# Side-chain changes in a minibinder against 7,8-dihydroneopterin aldolase

The target was 7,8-dihydroneopterin aldolase from Gammaproteobacteria.

Target sequence: MDKLQIAGLRVSAVIGVHAWERQLRQPLLIDLSLEMDATAAAASDQIDDALDYGAVARRVTELIETSSFQLIETLAESIASTVLDEFAPASITVKIDKPGAVPRAQGVSIEIKRS

Starting binder sequence: GLEELRRLLASPRARELFRRVMRYAGITDPDEQREALEEASKFALLVVPGQDGSISLETLFVYAVFKAAGMDEKFDPATARAILQ

Computed backbone of the complex, before any changes:
């Protein structure tokens, strides 16, 4: 199975459990890895035969920007289900990094895989 | 935006706000204070580019100091007003 990866997508989101986090936009770093079969797109060289990574990135950006989840786990699950439903890859791995979430740490991250 | 935050961070006002939070938190150790200021500045600089202006930069900085001190759960409107006045 081939992999299509979107790395380091930066999106500002309302995310977190604390009261002031509900009013704050915090940067998130998103990595997506989609399992798919690239053979048809490679043979035809036609965008209609390819998984449209630009559309995936735009859709995920929109979802994150309009979300207000408390947990990065919930956001990751929402991203995974949305991409599976709308783009139908064989599987998706979603990694969300929340920099600055814990003092003295570079950040907290979650990585999930769904199919 | 980011330039205004950098100007605030260099200002006497930011030093006063930081001192008020340190007093509120009971943090007197100079190394602990220095670390909190460094962490607060990093957090504020990280988040300010994504803000839409609904939160003042002073409020954002004070929150960042509370977070650096492990007290973000204690940051509420009344406490914020007391520190920011």
């Amino acid at each position: 199975m081939d992999k299509l990866q979107i790395a380091g997508l930066r999106v500002s989101a309302v995310i977190g459990v604390h009261a002031w986090e509900r009013q704050l936009r915090q940067p998130l770093l998103i990595d997506l890895s989609l399992e798919m079969d690239a053979t048809a797109a490679a043979a035809s060289d036609q965008i209609d035969d390819a998984l449209d990574y630009g559309a995936v990135a735009r859709r995920v950006t929109e979802l994150i920007e309009t979300s207000s989840f408390q947990l990065i786990e919930t956001l990751a699950e929402s991203i995974a289900s949305t991409v599976l439903d709308e783009f139908a890859p064989a599987s998706i791995t979603v990694k969300i990094d929340k920099p600055g979430a814990v003092p003295r740490a570079q950040g907290v991250s979650i990585e999930i895989k769904r199919s | 935006g980011l330039e205004e935050l950098r100007r605030l961070l260099a200002s006497p006002r930011a030093r006063e706000l930081f001192r008020r939070v340190m007093r509120y938190a009971g943090i007197t150790d100079p190394d602990e204070q220095r670390e909190a200021l460094e962490e607060a500045s990093k957090f504020a600089l990280l988040v300010v580019p994504g803000q839409d202006g609904s939160i003042s930069l002073e409020t954002l900085f004070v929150y960042a100091v509370f977070k650096a001190a492990g007290m973000d759960e204690k940051f509420d409107p009344a406490t914020a007003r007391a520190i920011l006045q």

All structures were computed, and every effect on binding is a prediction, not a measurement.

## Step 1: isoleucine 55 to tyrosine

Here changing isoleucine 55 to tyrosine lowered predicted binding, and the starting sequence remained the working design. Ile55, in a binder loop, had rested against the target's Gln23 and Leu24. The variant could not be placed reliably on the target, so crowding by the larger ring was only a possible explanation.

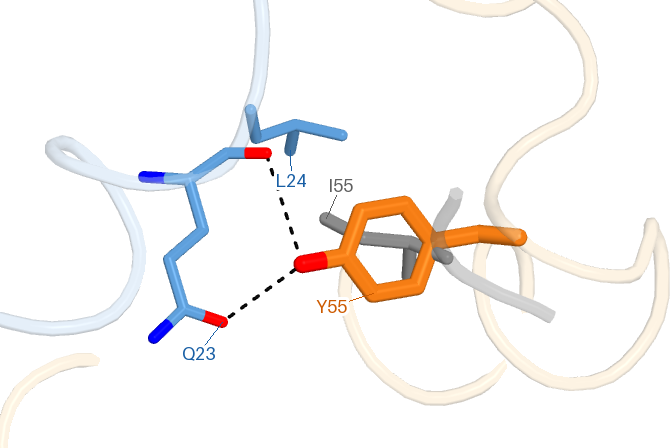
Isoleucine 55 to tyrosine, with the old side chain in gray, the new one in orange, and target Gln23 and Leu24 in blue. Throughout, dashed lines are the polar contacts of just the one model drawn; the text goes by what most predictions agree on, which may be fewer bonds.

## Step 2: glutamine 51 to threonine

Relative to the working design, glutamine 51 to threonine was predicted to be detrimental to binding and was dropped. The binder's loop residue Gln51 had formed a hydrogen bond to the backbone of target Arg25. The shorter threonine may not have reached that far, though the complex was too uncertain to show this.

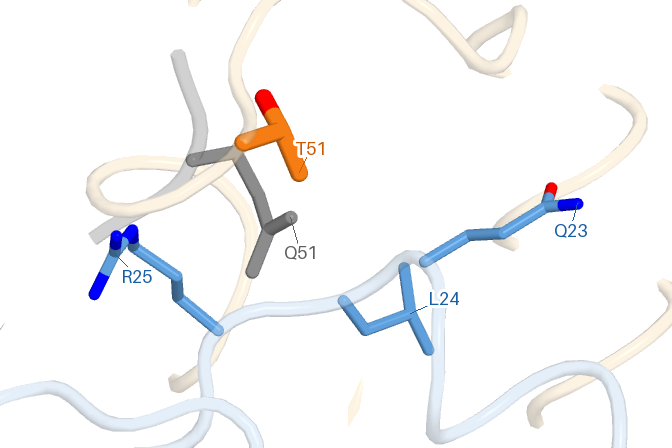
Glutamine 51 to threonine, beside target Gln23, Leu24 and Arg25.

## Step 3: leucine 46 to serine

As far as modelled binding went, leucine 46 to serine was detrimental, so leucine stayed. From the binder's third helix, Leu46 had lain against target Pro27 and Pro99. No dependable arrangement emerged for the variant, but a small polar serine would plausibly cover those nonpolar rings poorly.

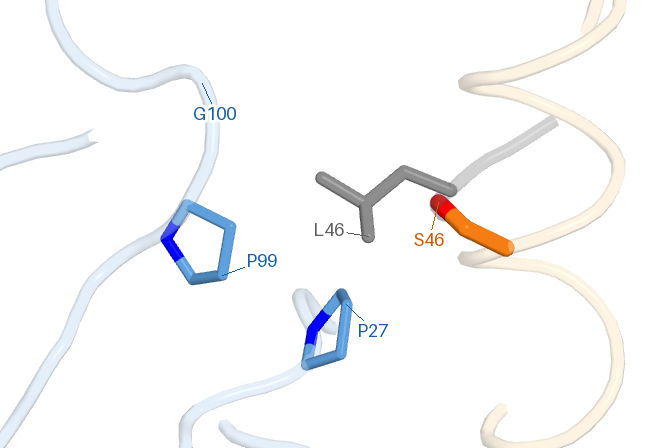
Leucine 46 to serine, with target Pro27, Pro99 and Gly100.

## Step 4: glycine 50 to tyrosine

With glycine 50 changed to tyrosine, the binder was expected to bind far more avidly than the working design, and it took over that role. Gly50, in the binder's third helix, had only grazed target Ser12 and Arg25. The tyrosine packed against both and against target Pro27, which lost its contact with binder Val47. The broad ring probably covered surface that glycine, having no side chain, had left open.

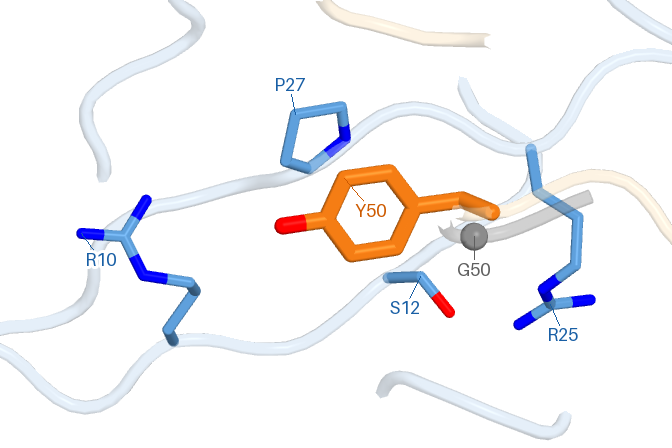
Glycine 50 to tyrosine, among target Arg10, Ser12, Arg25 and Pro27.

## Step 5: glutamate 35 to tryptophan and isoleucine 55 to tryptophan

Here changing both glutamate 35 and isoleucine 55 to tryptophan lowered computed binding, and neither change was kept. In the binder's third helix, Trp35 still touched target Arg104 but gave up glutamate's salt bridge to it. Binder Ile55 had by now only skimmed target Gln23 and Leu24, whereas Trp55 packed against target Trp20 and Gln23 and hydrogen-bonded to the latter's backbone. Binder Tyr63 also gained a hydrogen bond to target Trp20. The lost charge pair or the added bulk may have outweighed these gains, but the two effects could not be separated.

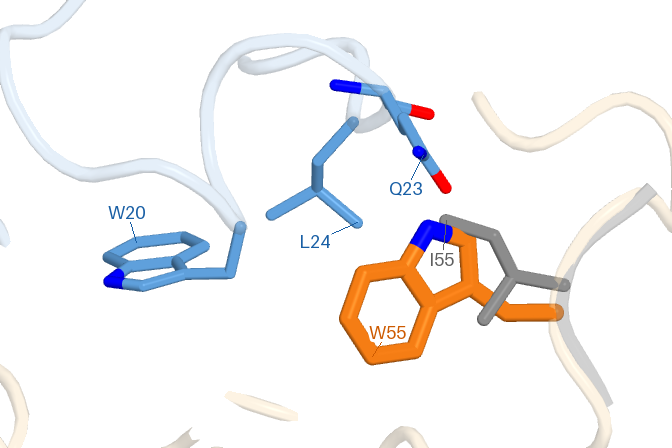
Isoleucine 55 to tryptophan, near target Trp20, Gln23 and Leu24.

## Step 6: glutamine 51 to tyrosine

Glutamine 51 to tyrosine was predicted to be strongly detrimental relative to the working design and was set aside. Binder Gln51 had been touching target Leu24 as well as bonding to the backbone of target Arg25. A rigid ring might not reproduce that geometry, although the variant's position was too doubtful to tell.

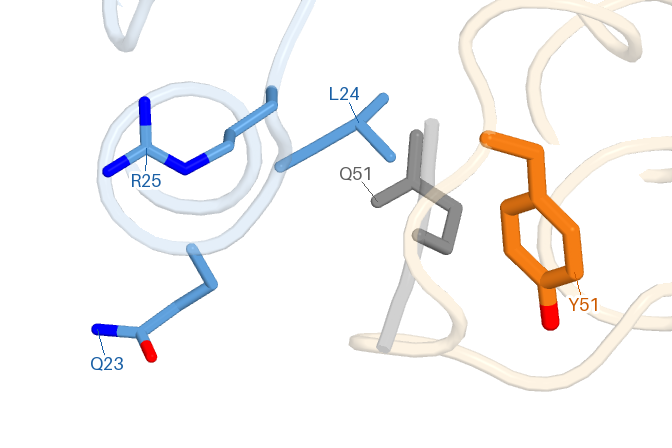
Glutamine 51 to tyrosine, with target Gln23, Leu24 and Arg25.

## Step 7: lysine 67 to glutamate

For predicted binding, lysine 67 to glutamate was highly detrimental, and the working design stood. Lys67, in the binder's fourth helix, had hydrogen-bonded to the backbone of target Gly100 and Ala101. Glutamate merely leaned on target Trp20. A carboxylate cannot donate hydrogen bonds to backbone carbonyls and may be repelled by them, which likely explained the loss.

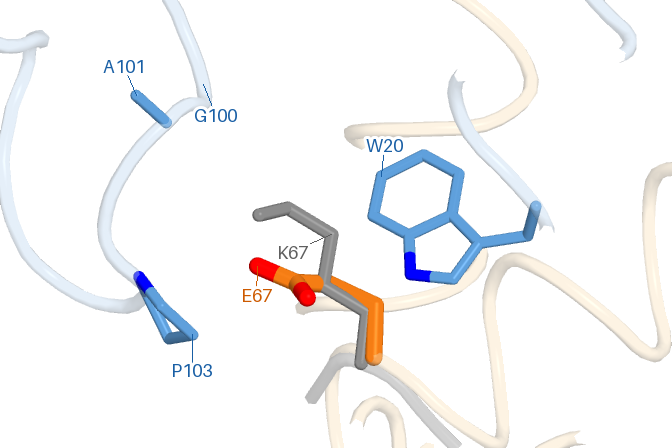
Lysine 67 to glutamate, with target Trp20, Gly100, Ala101 and Pro103.

## Step 8: phenylalanine 43 to asparagine and tyrosine 50 to tryptophan

The binder carrying phenylalanine 43 to asparagine and tyrosine 50 to tryptophan was expected to bind far less avidly than the working design and was discarded. In its third helix, Phe43 had contacted target Leu24 and Gly100, and Tyr50 had covered target Ser12, Arg25 and Pro27. Two packing sites changed at once and no trustworthy complex resulted, so neither change could be blamed alone.

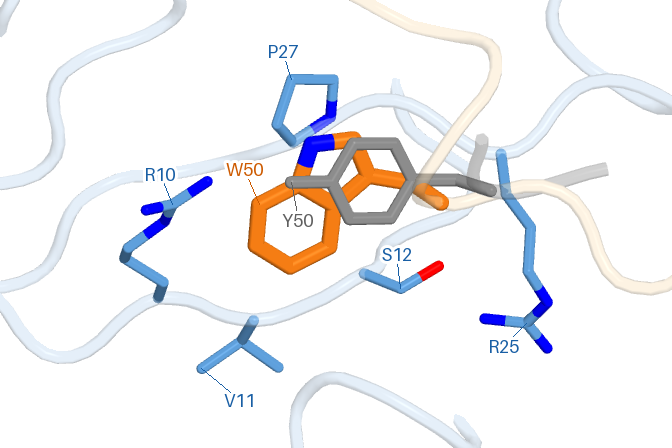
Tyrosine 50 to tryptophan, among target Arg10, Val11, Ser12, Arg25 and Pro27.

## Step 9: glutamine 51 to methionine

Here glutamine 51 to methionine sharply lowered predicted binding and was not adopted. Methionine is about as long as glutamine but lacks its amide, so it might have preserved the contact with target Leu24 but hardly the bond to the backbone of target Arg25. This remained an inference, because the variant had no well-defined placement.

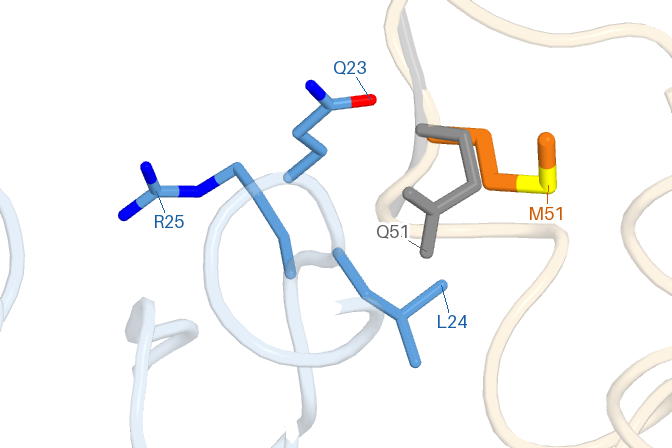
Glutamine 51 to methionine, with the variant laid onto the earlier design's pose beside target Gln23, Leu24 and Arg25.

## Step 10: isoleucine 55 to valine and lysine 67 to histidine

Together, isoleucine 55 to valine and lysine 67 to histidine were predicted to benefit binding relative to the working design, and both were carried forward. Binder Val55 settled against target Gln23 and Leu24, which isoleucine had only brushed, and binder Leu60 gained contact with that same leucine. Binder His67 kept the backbone hydrogen bond to target Gly100, lost the one to Ala101, and added packing against target Trp20 and Pro103. A closer loop fit and a ring able to donate a hydrogen bond may each have helped.

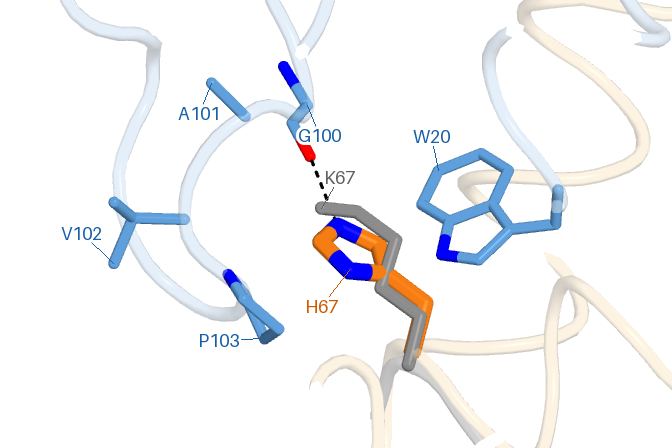
Lysine 67 to histidine, with target Trp20 and the stretch from Gly100 to Pro103.

## Step 11: phenylalanine 43 to isoleucine

As far as computed binding went, phenylalanine 43 to isoleucine was severely detrimental and was rejected. In the working design, binder Phe43 lay against target Trp20 and Gly100, while isoleucine made no lasting contact. Hydrophobicity alone seemed insufficient without the ring's reach and flat face.

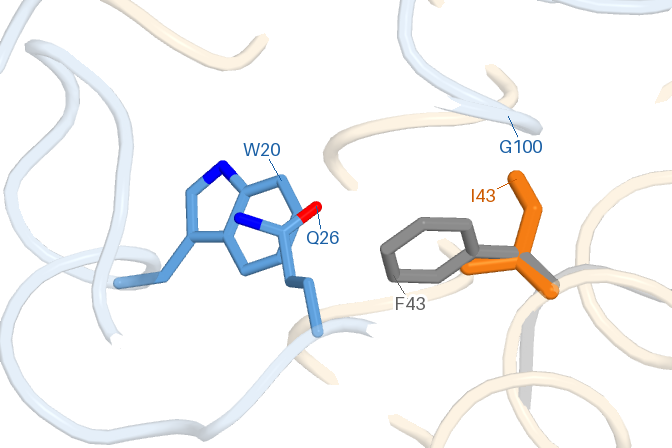
Phenylalanine 43 to isoleucine, near target Trp20, Gln26 and Gly100.

## Step 12: valine 55 to serine and leucine 60 to lysine

With valine 55 changed to serine and leucine 60 to lysine, the binder was expected to bind much less avidly than the working design, which was retained. Binder Val55 had touched target Gln23 and Leu24, and Leu60, in the binder's fourth helix, had also met Leu24. Neither replacement held a contact, and binder Tyr50 lost target Arg25. The polar pair probably dismantled a nonpolar seat for the target's leucine.

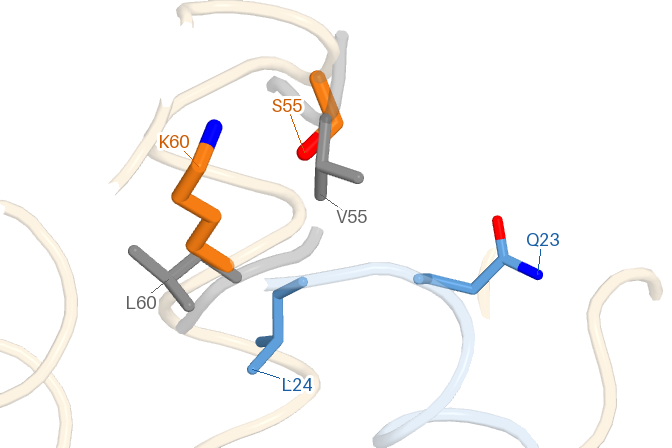
Valine 55 to serine and leucine 60 to lysine, beside target Gln23 and Leu24.

## Step 13: leucine 60 to methionine and tyrosine 63 to phenylalanine

Here leucine 60 to methionine with tyrosine 63 to phenylalanine kept predicted binding about steady, and the working design was unchanged. In the binder's fourth helix, Met60 still met target Leu24, and Phe63 preserved tyrosine's contacts with target Trp20, Gln23 and Leu24. Binder Tyr50 lost its contact with target Arg25. Similar nonpolar shapes apparently sufficed, and the hydroxyl at position 63 seemed dispensable in this pairing.

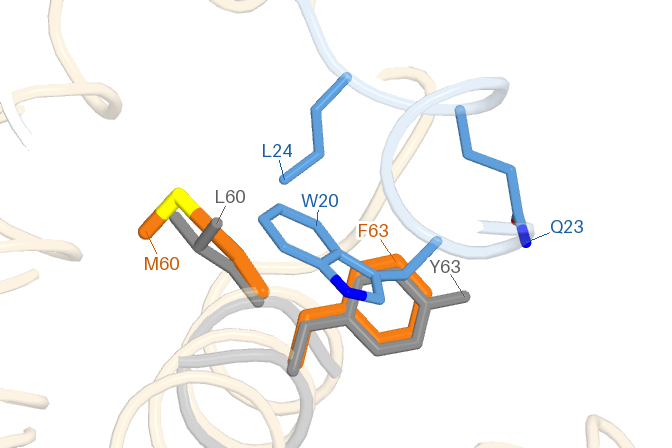
Tyrosine 63 to phenylalanine and leucine 60 to methionine, with target Trp20, Gln23 and Leu24.

## Step 14: phenylalanine 43 to threonine

Compared with the working design, phenylalanine 43 to threonine was predicted to be very detrimental to binding and was dropped. The ring's contacts with target Trp20 and Gly100 disappeared, and nothing stable replaced them. Like isoleucine, threonine branches near the backbone and was probably too short to span the gap.

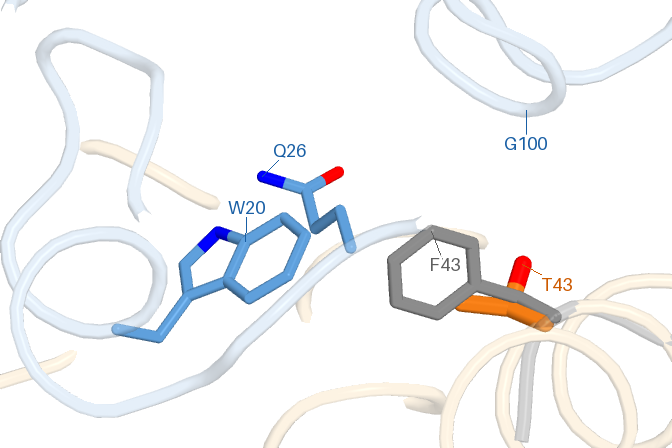
Phenylalanine 43 to threonine, near target Trp20, Gln26 and Gly100.

## Step 15: tyrosine 63 to phenylalanine and histidine 67 to glutamate

In terms of modelled binding, tyrosine 63 to phenylalanine with histidine 67 to glutamate was strongly detrimental, and neither was kept. Binder Phe63 held target Trp20 and Leu24 but not Gln23. Binder Glu67 still touched target Trp20 but lost Pro103 and the bond to the Gly100 backbone. Binder Asp72 switched its hydrogen bond from target Trp20 to His18, and binder Glu39 stopped packing against target Arg104. Steps 7 and 13 pointed to the glutamate as the likelier cause, though this step did not isolate it.

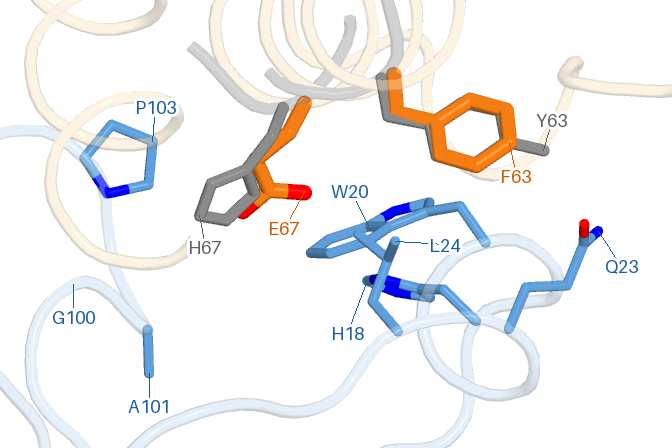
Histidine 67 to glutamate and tyrosine 63 to phenylalanine, with target residues including His18, Trp20, Gln23, Leu24, Gly100 and Pro103.

## Step 16: phenylalanine 75 to alanine

With phenylalanine 75 changed to alanine, the binder was expected to bind more avidly than the working design, and it became the new one. The binder's loop residue Phe75 had rested on target Ala19. Alanine instead packed against target Trp20 and formed a backbone-to-backbone hydrogen bond with it, while Pro77, in the binder's fifth helix, reached target Gln23. Removing the ring probably let the main chain approach more closely.

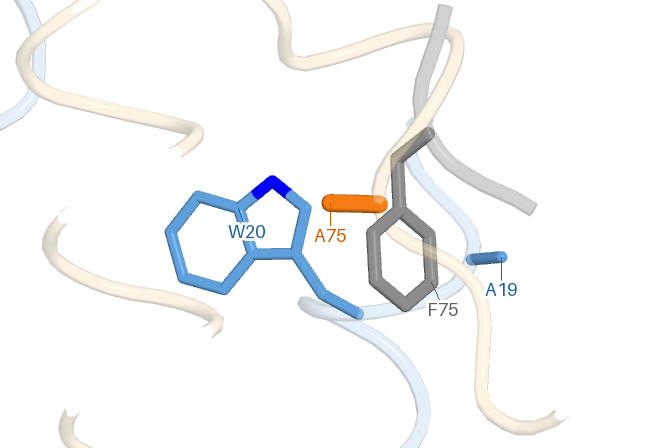
Phenylalanine 75 to alanine, beside target Ala19 and Trp20.

## Step 17: glutamate 35 to methionine

Here glutamate 35 to methionine left computed binding roughly level, and glutamate stayed. Binder Glu35 had packed against target Arg104 and formed a salt bridge with it, whereas methionine made no persistent contact. The contacts alone did not explain this tolerance. Surface salt bridges often contribute little, however, because water competes for both charges.

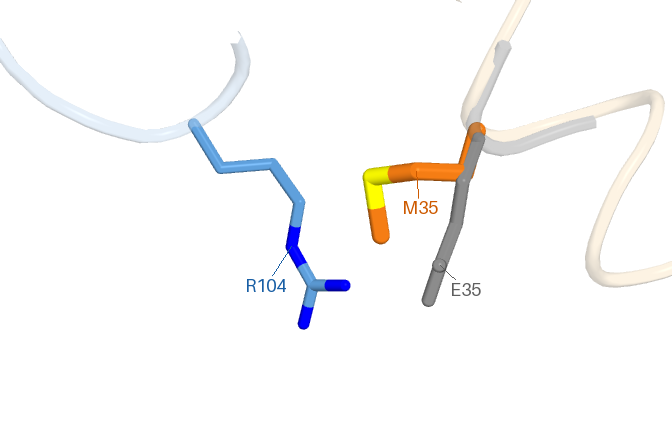
Glutamate 35 to methionine, with target Arg104.

## Step 18: glutamate 39 to leucine and glutamine 51 to aspartate

Relative to the working design, glutamate 39 to leucine with glutamine 51 to aspartate was predicted to be about neutral and was not carried forward. In the binder's third helix, Glu39 had touched target Arg104 and bonded to its backbone; leucine lay against target Pro103 instead. Binder Asp51 lost glutamine's contacts with target Leu24 and Arg25, and binder Leu60 and Tyr63 also left Leu24. In exchange, binder Asp52 packed against target Arg25 and formed a salt bridge with it, and binder Tyr50 gained a backbone hydrogen bond with target Ser12. These gains may have offset the losses.

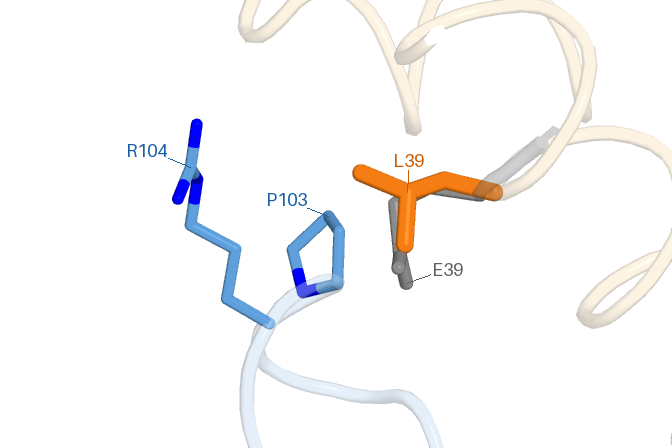
Glutamate 39 to leucine, beside target Pro103 and Arg104.

## The final design

The best design was the one from step 16, which combined glycine 50 to tyrosine, isoleucine 55 to valine, lysine 67 to histidine and phenylalanine 75 to alanine. Its predicted binding was far better than that of the start, and its interface was modelled with confidence.

Final binder sequence: GLEELRRLLASPRARELFRRVMRYAGITDPDEQREALEEASKFALLVVPYQDGSVSLETLFVYAVFHAAGMDEKADPATARAILQ

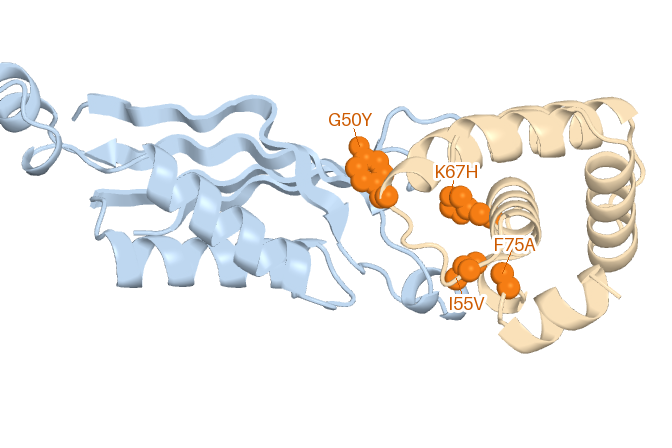
The whole final complex, with the target in pale blue, the binder in pale orange, and side chains that differ from the start as orange spheres.

## What the predictions favored for this target

The predictions favored close packing around target Trp20, Leu24 and Pro27. On the binder's third helix, this meant phenylalanine at 43 against target Trp20 and Gly100, leucine at 46 against target Pro27 and Pro99, and tyrosine at 50 across target Ser12, Arg25 and Pro27. Target Leu24 was best served by a compact nonpolar residue at binder position 55, a nonpolar chain at 60 and an aromatic ring at 63.

They also favored hydrogen bonds to the target's backbone: from glutamine at binder position 51 to Arg25, from a donor such as histidine at 67 to Gly100, and between the main chain of a small residue at 75 and Trp20. The salt bridge from binder position 35 appeared optional.

The single changes to avoid in the binder were short branched residues at 43, serine at 46, tyrosine at 55, glutamate at 67, and threonine, tyrosine or methionine at 51. Aspartate at 51 was tolerated in its one paired test, where neighboring residues made new contacts. Among paired changes, the predictions argued against tryptophans at 35 and 55, asparagine at 43 with tryptophan at 50, and polar side chains at 55 and 60.